Substitutions in a minibinder for Na(+)-translocating NADH-quinone reductase subunit B

The surface that the binder covers consists of a strand near the end of the target chain, together with parts of nearby strands and helices. It offers exposed backbone, aromatic and aliphatic side chains, and several charges. The target is Na(+)-translocating NADH-quinone reductase subunit B from Alteromonadales, possibly a single domain of it, and the binder has 93 residues. All structures and outcomes here are computed predictions, untested by experiment.

Target sequence: MEVTMQLSEIKLAISQQTKHPTIISYADSNHYLLGVEDLRGNFYSVRNKAGKQLSLHSIKQAEVLLKQQGIHYAMIEIQTAYDEMIGNSSASHYHYRVEF

Starting binder sequence: SPDEPEEIDPAIAQPLLKKLREENPDVKSLRLILRPNADDPNLRDVEAVLLFKQPDPNEPRRVIARFYDFPKGQPLDDVLKIVEAGLIRIVRQ

Structure prediction before any mutation:
């Protein structure tokens, strides 16, 4: 089972419309993850060249990387420390999409 | 149909837009739309469409947020407080 992916794999992964480009935003930090999320809510994070989970400092950094791959939108999920501890990745009362 | 989307009067949205622009000067405009809830006809959702300034004016950045599950009888002022909290978080990022 593949848990992670390379940046260049995102466009193919979303082409079947069963996965969406996703940015995870952590509350109270400048820490952001980039990847894809499937219809069941599984998140597949992008790895950097060193094989470590790619961690970004802003949503705009993620948008630039996605644009370089020909991708012009992303879903944004906001996580708190509590949600991370219990494995909950969904926003409580809203979701949002950024188009760029 | 009685379940058609309804745009909230821009005059009602204007104080919220002003607050959002104070938090992030790049916010250009805000539209608020009441939409039918997909699961329950006694509930409504609020869709918020934000436009932002961009270096290329032909490709403005856009955020589309949907806030779920407001009872149809809930006062609009209470709905807008909840939407405000979420939108402020969005524009600070």
């Amino acid at each position: 089972m593949e848990v992670t992916m390379q940046l260049s794999e995102i466009k193919l992964a979303i082409s079947q419309q069963t996965k969406h480009p996703t940015i995870i935003s952590y509350a109270d930090s400048n820490h952001y993850l980039l990847g894809v999320e499937d219809l069941r809510g599984n998140f597949y994070s992008v790895r950097n060249k060193a094989g470590k989970q790619l961690s970004l400092h802003s949503i705009k950094q993620a948008e630039v990387l996605l644009k370089q791959q020909g991708i012009h939108y992303a879903m944004i999920e906001i996580q708190t420390a509590y949600d991370e501890m219990i494995g909950n990745s969904s926003a409580s009362h809203y979701h949002y999409r950024v188009e760029f | 149909s009685p379940d058609e989307p309804e745009e909230i009067d821009p005059a009602i949205a204007q104080p919220l837009l002003k607050k959002l622009r104070e938090e992030n000067p790049d916010v250009k405009s805000l539209r608020l739309i009441l939409r039918p809830n997909a699961d329950d006809p006694n509930l409504r959702d609020v869709e918020a469409v934000l436009l932002f300034k961009q270096p290329d004016p032909n490709e403005p950045r856009r955020v589309i947020a949907r806030f779920y599950d407001f009872p149809k009888g809930q006062p609009l002022d209470d709905v807008l407080k909840i939407v405000e909290a979420g939108l402020i978080r969005i524009v600070r990022q």

In the starting model, the binder's third strand lies alongside the target strand, with R62, I64, R66 and Y68 forming backbone hydrogen bonds to target E99, R97, H95 and H93, respectively. Binder R61 and R62 make salt bridges to target E63 and E99, and the binder's second helix also rests on the target. Each candidate is made from the best design so far, called the parent, and compared with it.

The first candidate is I64P+Y68Q. The predicted consequence is greatly weakened binding. In the parent, both third-strand positions pair with the target backbone, and binder Y68 also lies against target Y94. The candidate cannot be placed reliably on the target. Proline lacks an amide hydrogen and may break the pairing with target R97, but its effect cannot be separated from the loss of the tyrosine ring.

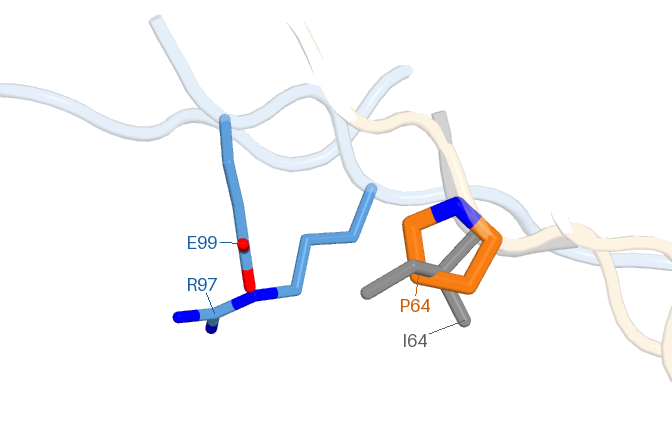
I64P laid onto the parent's pose, with the old side chain in gray, the new one in orange and target R97 and E99 in blue. In every panel, a dashed line is a polar contact in that particular model; some don't hold up in repeat predictions, and the text doesn't count them.

Next, G86Y and the parent are predicted to bind about equally well. The glycine, in the binder's second helix, only grazes target Y94. Tyrosine rests against target I86 and Y94 and forms a hydrogen bond to target D83, while binder R89 loses its packing against target I78. The gains and the loss may offset each other, and the parent stays.

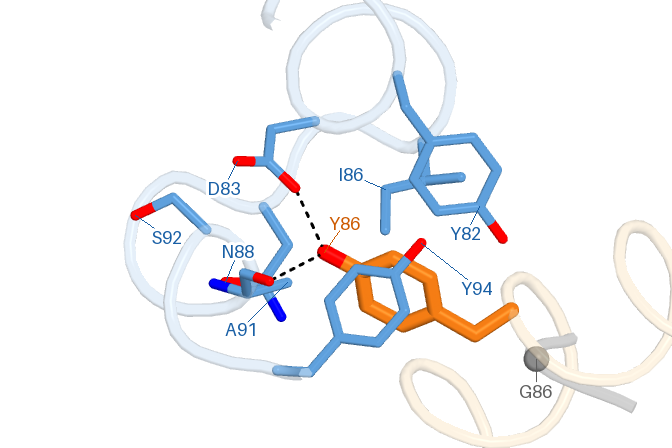
G86Y among target Y82, D83, I86, N88, A91, S92 and Y94.

With E23H+K28L, the modelled grip on the target is tighter than before. These positions, in the binder's first helix and first strand, have no lasting contact with the target before or after, and binder R89 again loses its packing against target I78. The contacts do not explain the gain. Both substitutions pass into the new parent.

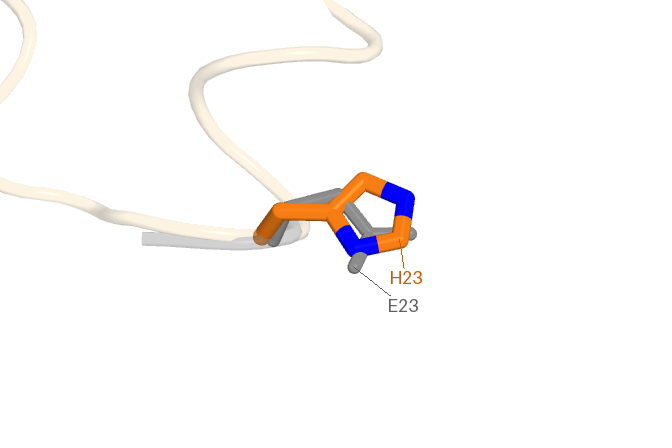
E23H, with no target residue close enough to be drawn.

For I64L+F67I, predicted affinity falls far below the parent's. Binder I64 pairs with the backbone of target R97 and leans on E99, while binder F67 lies against target Y94. After the substitutions, no dependable binding arrangement emerges. Leucine favors strands less than isoleucine does, and isoleucine cannot reproduce phenylalanine's flat ring, so either change could contribute.

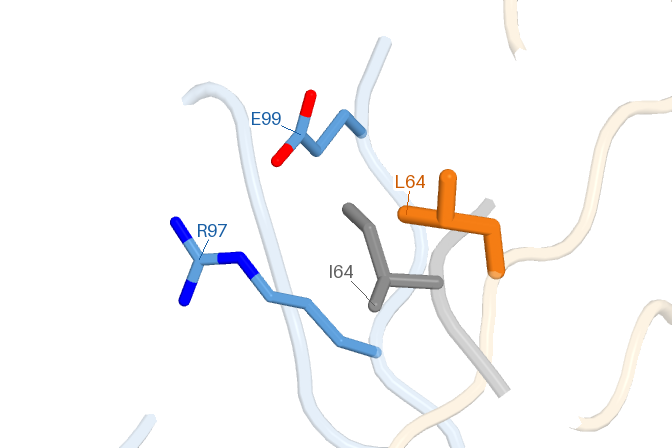
I64L beside target R97 and E99.

Against the parent, Q54Y+R62I is expected to lose heavily on binding. Binder loop position 54 trades a glancing contact with target K60 for one with target K67. Binder position 62 keeps its backbone hydrogen bond to target E99 but loses the salt bridge, and binder I64 stops packing against that glutamate. A short, branched side chain may fit poorly beside E99, although the new tyrosine could also be responsible.

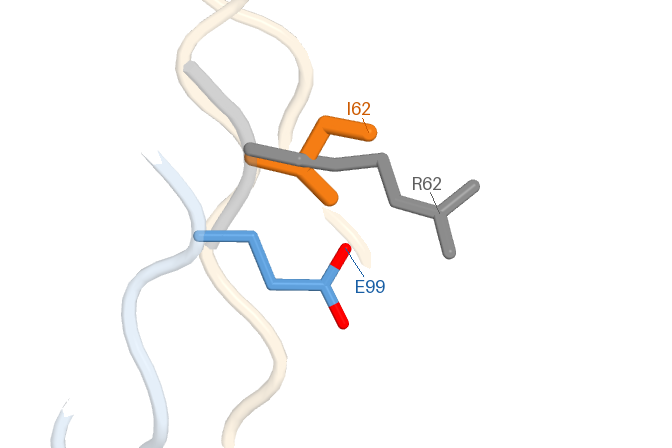
R62I beside target E99.

The computed consequence of P60K+R66P is strengthened binding. Binder loop position 60 only brushes target E99 and F100 with either side chain. In the third strand, P66 gives up the backbone hydrogen bond to target H95, and binder Y68 loses its bond to target H93 and its packing against Y94. These losses do not account for an improvement. Proline may usefully stiffen this end of the strand, or lysine may relax the loop, but neither is tested alone. Both are carried forward.

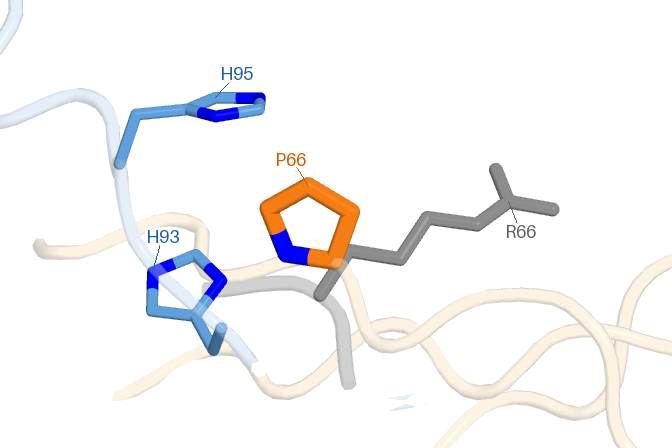
R66P near target H93 and H95.

Set beside this parent, the R44V candidate is predicted to bind about the same. Neither arginine nor valine at this site in the binder's second strand holds a contact with the target, which is consistent with the charge being dispensable. The substitution is not kept.

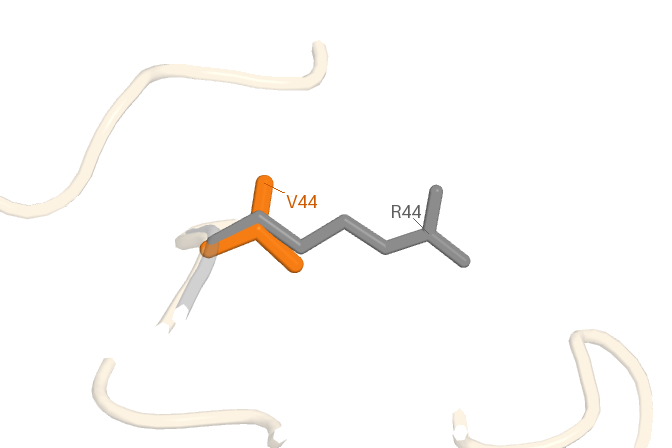
R44V, with no target residue within drawing distance.

The R31K+K81A candidate's modelled grip is essentially no tighter or looser than before. One substitution conserves a charge in the binder's first strand, and the other removes a charge from its second helix. Neither position steadily engages the target in either design, and the parent is retained.

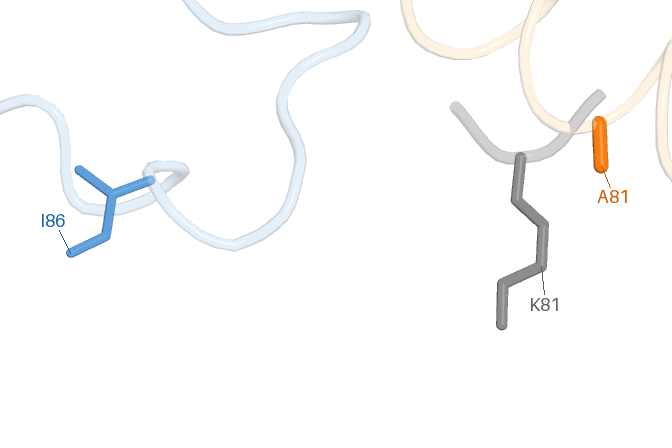
K81A with target I86.

Predicted affinity for K18Q+K53R shows no real departure from the parent's. Position 18 is in the binder's first helix and position 53 is in a loop. Both remain polar and without persistent target contacts, and neither substitution is adopted.

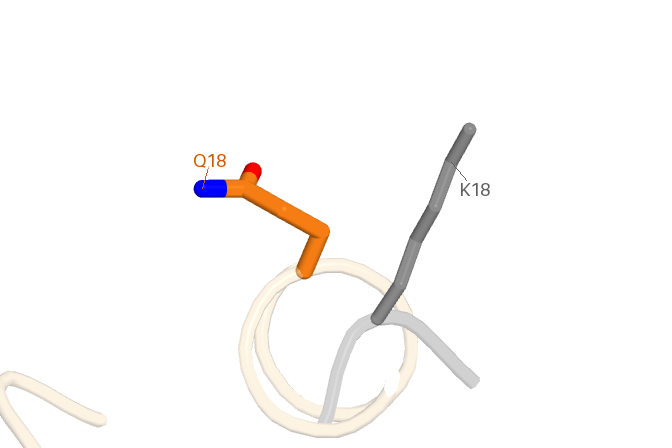
K18Q, with no target residue near enough to show.

Against the parent, R61D+R62V is predicted to lose on binding by a wide margin. Binder R61 lies against target K60, E63 and V98, and the two arginines form salt bridges to target E63 and E99. The candidate has no trustworthy bound position. Aspartate would bring a negative charge toward E63, and valine puts a short, branched side chain by E99. Both are plausible costs, but their shares are unknown.

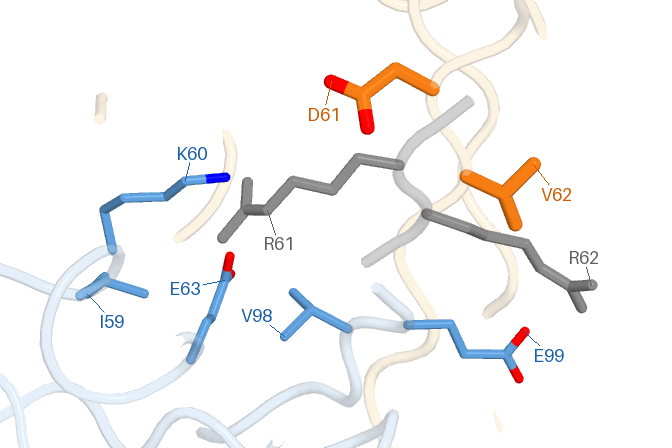
R61D+R62V with target I59, K60, E63, V98 and E99.

The expected consequence of Q74T+Q93E is roughly preserved binding. Binder loop position 74 makes no steady contact either way. At the binder's C terminus, glutamate keeps glutamine's hydrogen bonds to target S25 and Y96 and its packing against target I59. The two side chains are similar in shape and both accept hydrogen bonds, which may matter more here than charge. The parent stays.

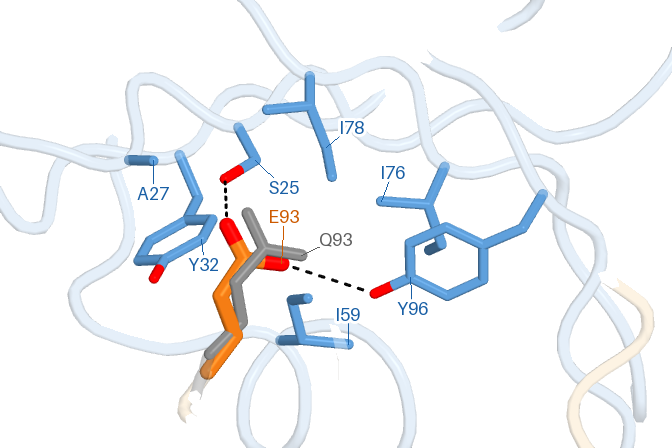
Q93E among target S25, A27, Y32, I59, I76, I78 and Y96.

Compared with the parent, the R89M candidate is predicted to bind more tightly. Arginine at this second-helix position now only skims target I78, whereas methionine settles against it. Binder P66 also gains a backbone hydrogen bond to target Y94. A flexible, nonpolar side chain probably suits the isoleucine surface better than a charged one that is costly to take out of water. As the only substitution, R89M can be credited with the gain, and it joins the parent.

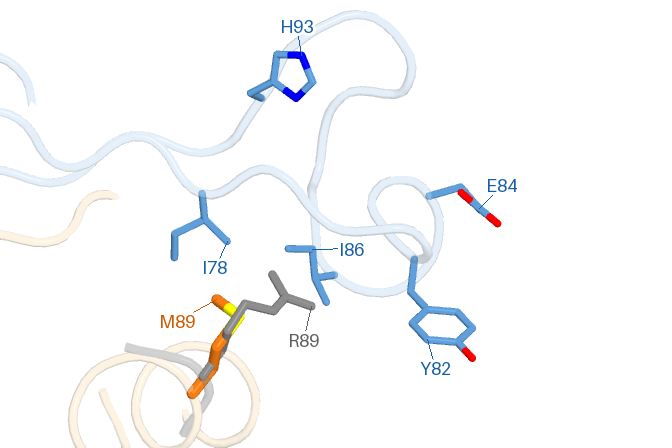
R89M with target I78, Y82, E84, I86 and H93.

With R62K, the computed grip is about as tight as before. Lysine retains the backbone hydrogen bond and the packing against target E99, but not the salt bridge. That bridge therefore seems dispensable, at least while the side chain remains long and positively charged. The parent keeps arginine.

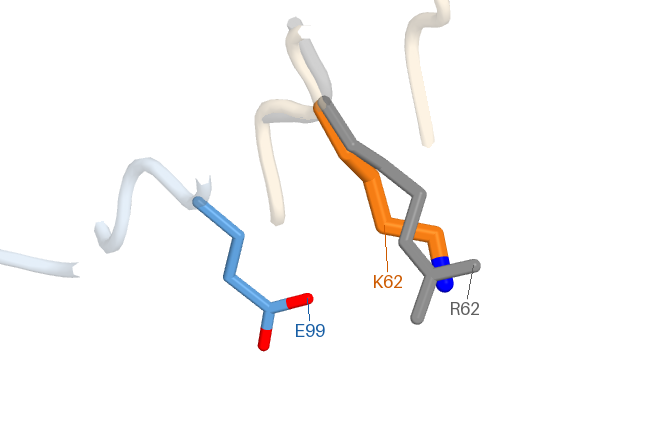
R62K beside target E99.

For R61K+R62M, predicted affinity declines from the parent's. Binder K61 preserves the salt bridge to target E63 and the packing against E63 and V98. Binder M62 keeps the backbone bond and packing at target E99 without a salt bridge, just as lysine did, so the contacts alone do not explain the decline. Positive charge near E99 may help even without a direct bridge, or lysine may be an imperfect replacement at position 61.

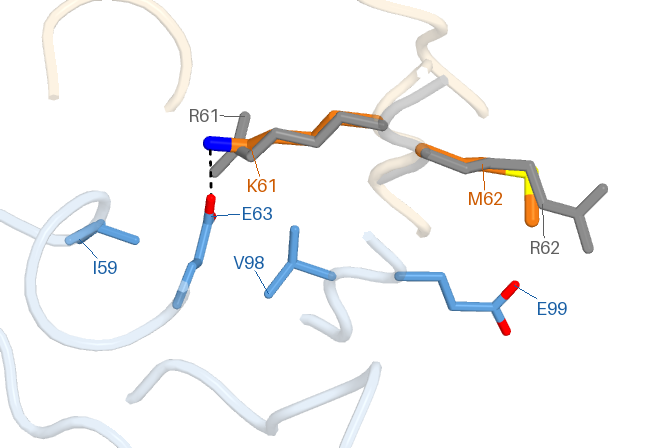
R61K+R62M with target I59, E63, V98 and E99.

Against the parent, R61N+V63I is expected to bind far more weakly. Asparagine loses the salt bridge to target E63 and the packing against E63 and V98, leaving only faint contact with target K60 and E99. Binder I63 rests on target Y96 and V98, as valine did. Elsewhere, binder K60 gains packing against target E99 and F100, while binder I64 loses its packing against E99. The missing arginine contacts are the likeliest cause, although extra bulk at position 63 cannot be excluded.

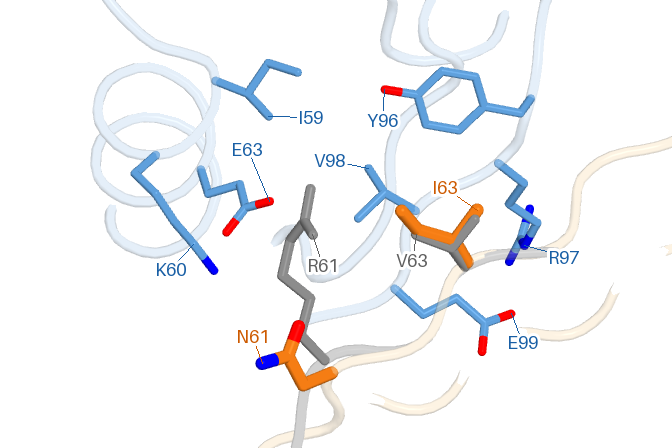
R61N+V63I with target I59, K60, E63, Y96, R97, V98 and E99.

The predicted consequence of E22A is essentially unchanged binding. Neither glutamate nor alanine at this position in the binder's first helix makes sustained contact with the target, and the substitution is left out.

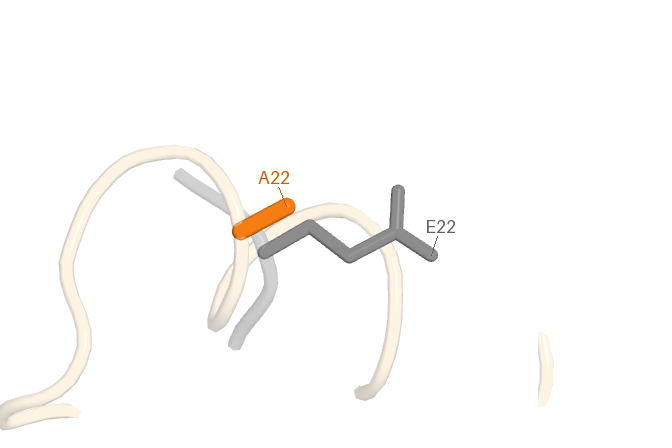
E22A, with no target residue close enough to appear.

The best design overall is thus the R89M candidate, which carries E23H+K28L+P60K+R66P+R89M. It is predicted to bind far better than the starting design, and its interface is modelled with confidence.

Final binder sequence: SPDEPEEIDPAIAQPLLKKLREHNPDVLSLRLILRPNADDPNLRDVEAVLLFKQPDPNEKRRVIAPFYDFPKGQPLDDVLKIVEAGLIMIVRQ

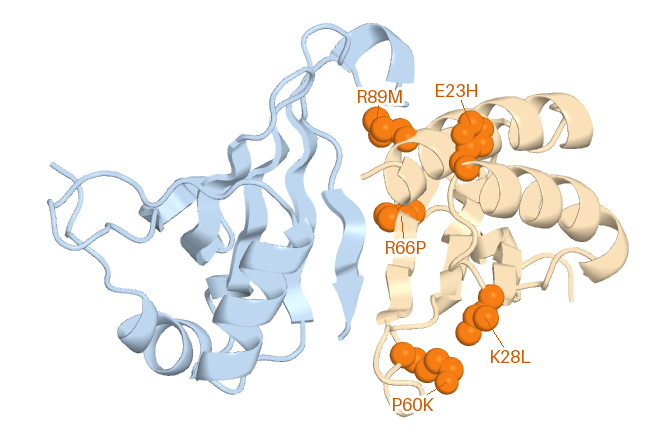
The whole final complex, with the target in pale blue, the binder in pale orange and side chains that differ from the start as orange spheres.

For this target, the predictions favor a binder strand whose positions 62 and 64 pair with the backbone of target E99 and R97. They favor long, positive side chains at binder positions 61 and 62, facing target E63 and E99, with arginine at 61 and either arginine or lysine at 62. In the final model, binder E59 adds a salt bridge to target K67.

Nonpolar packing carries much of the rest: binder V63 against target Y96 and V98, F67 against Y94, I90 against Y94 and Y96, and M89 against I78, where methionine is favored over arginine. Binder position 93 can use glutamine or glutamate to hydrogen bond with target S25 and Y96.

The predictions disfavor short or acidic residues at binder position 61, uncharged ones at 62, proline or leucine at 64, and loss of the ring at 67, although each warning comes from paired substitutions. Proline has to be judged by its site, since the best design accommodates it at position 66, against target Y96.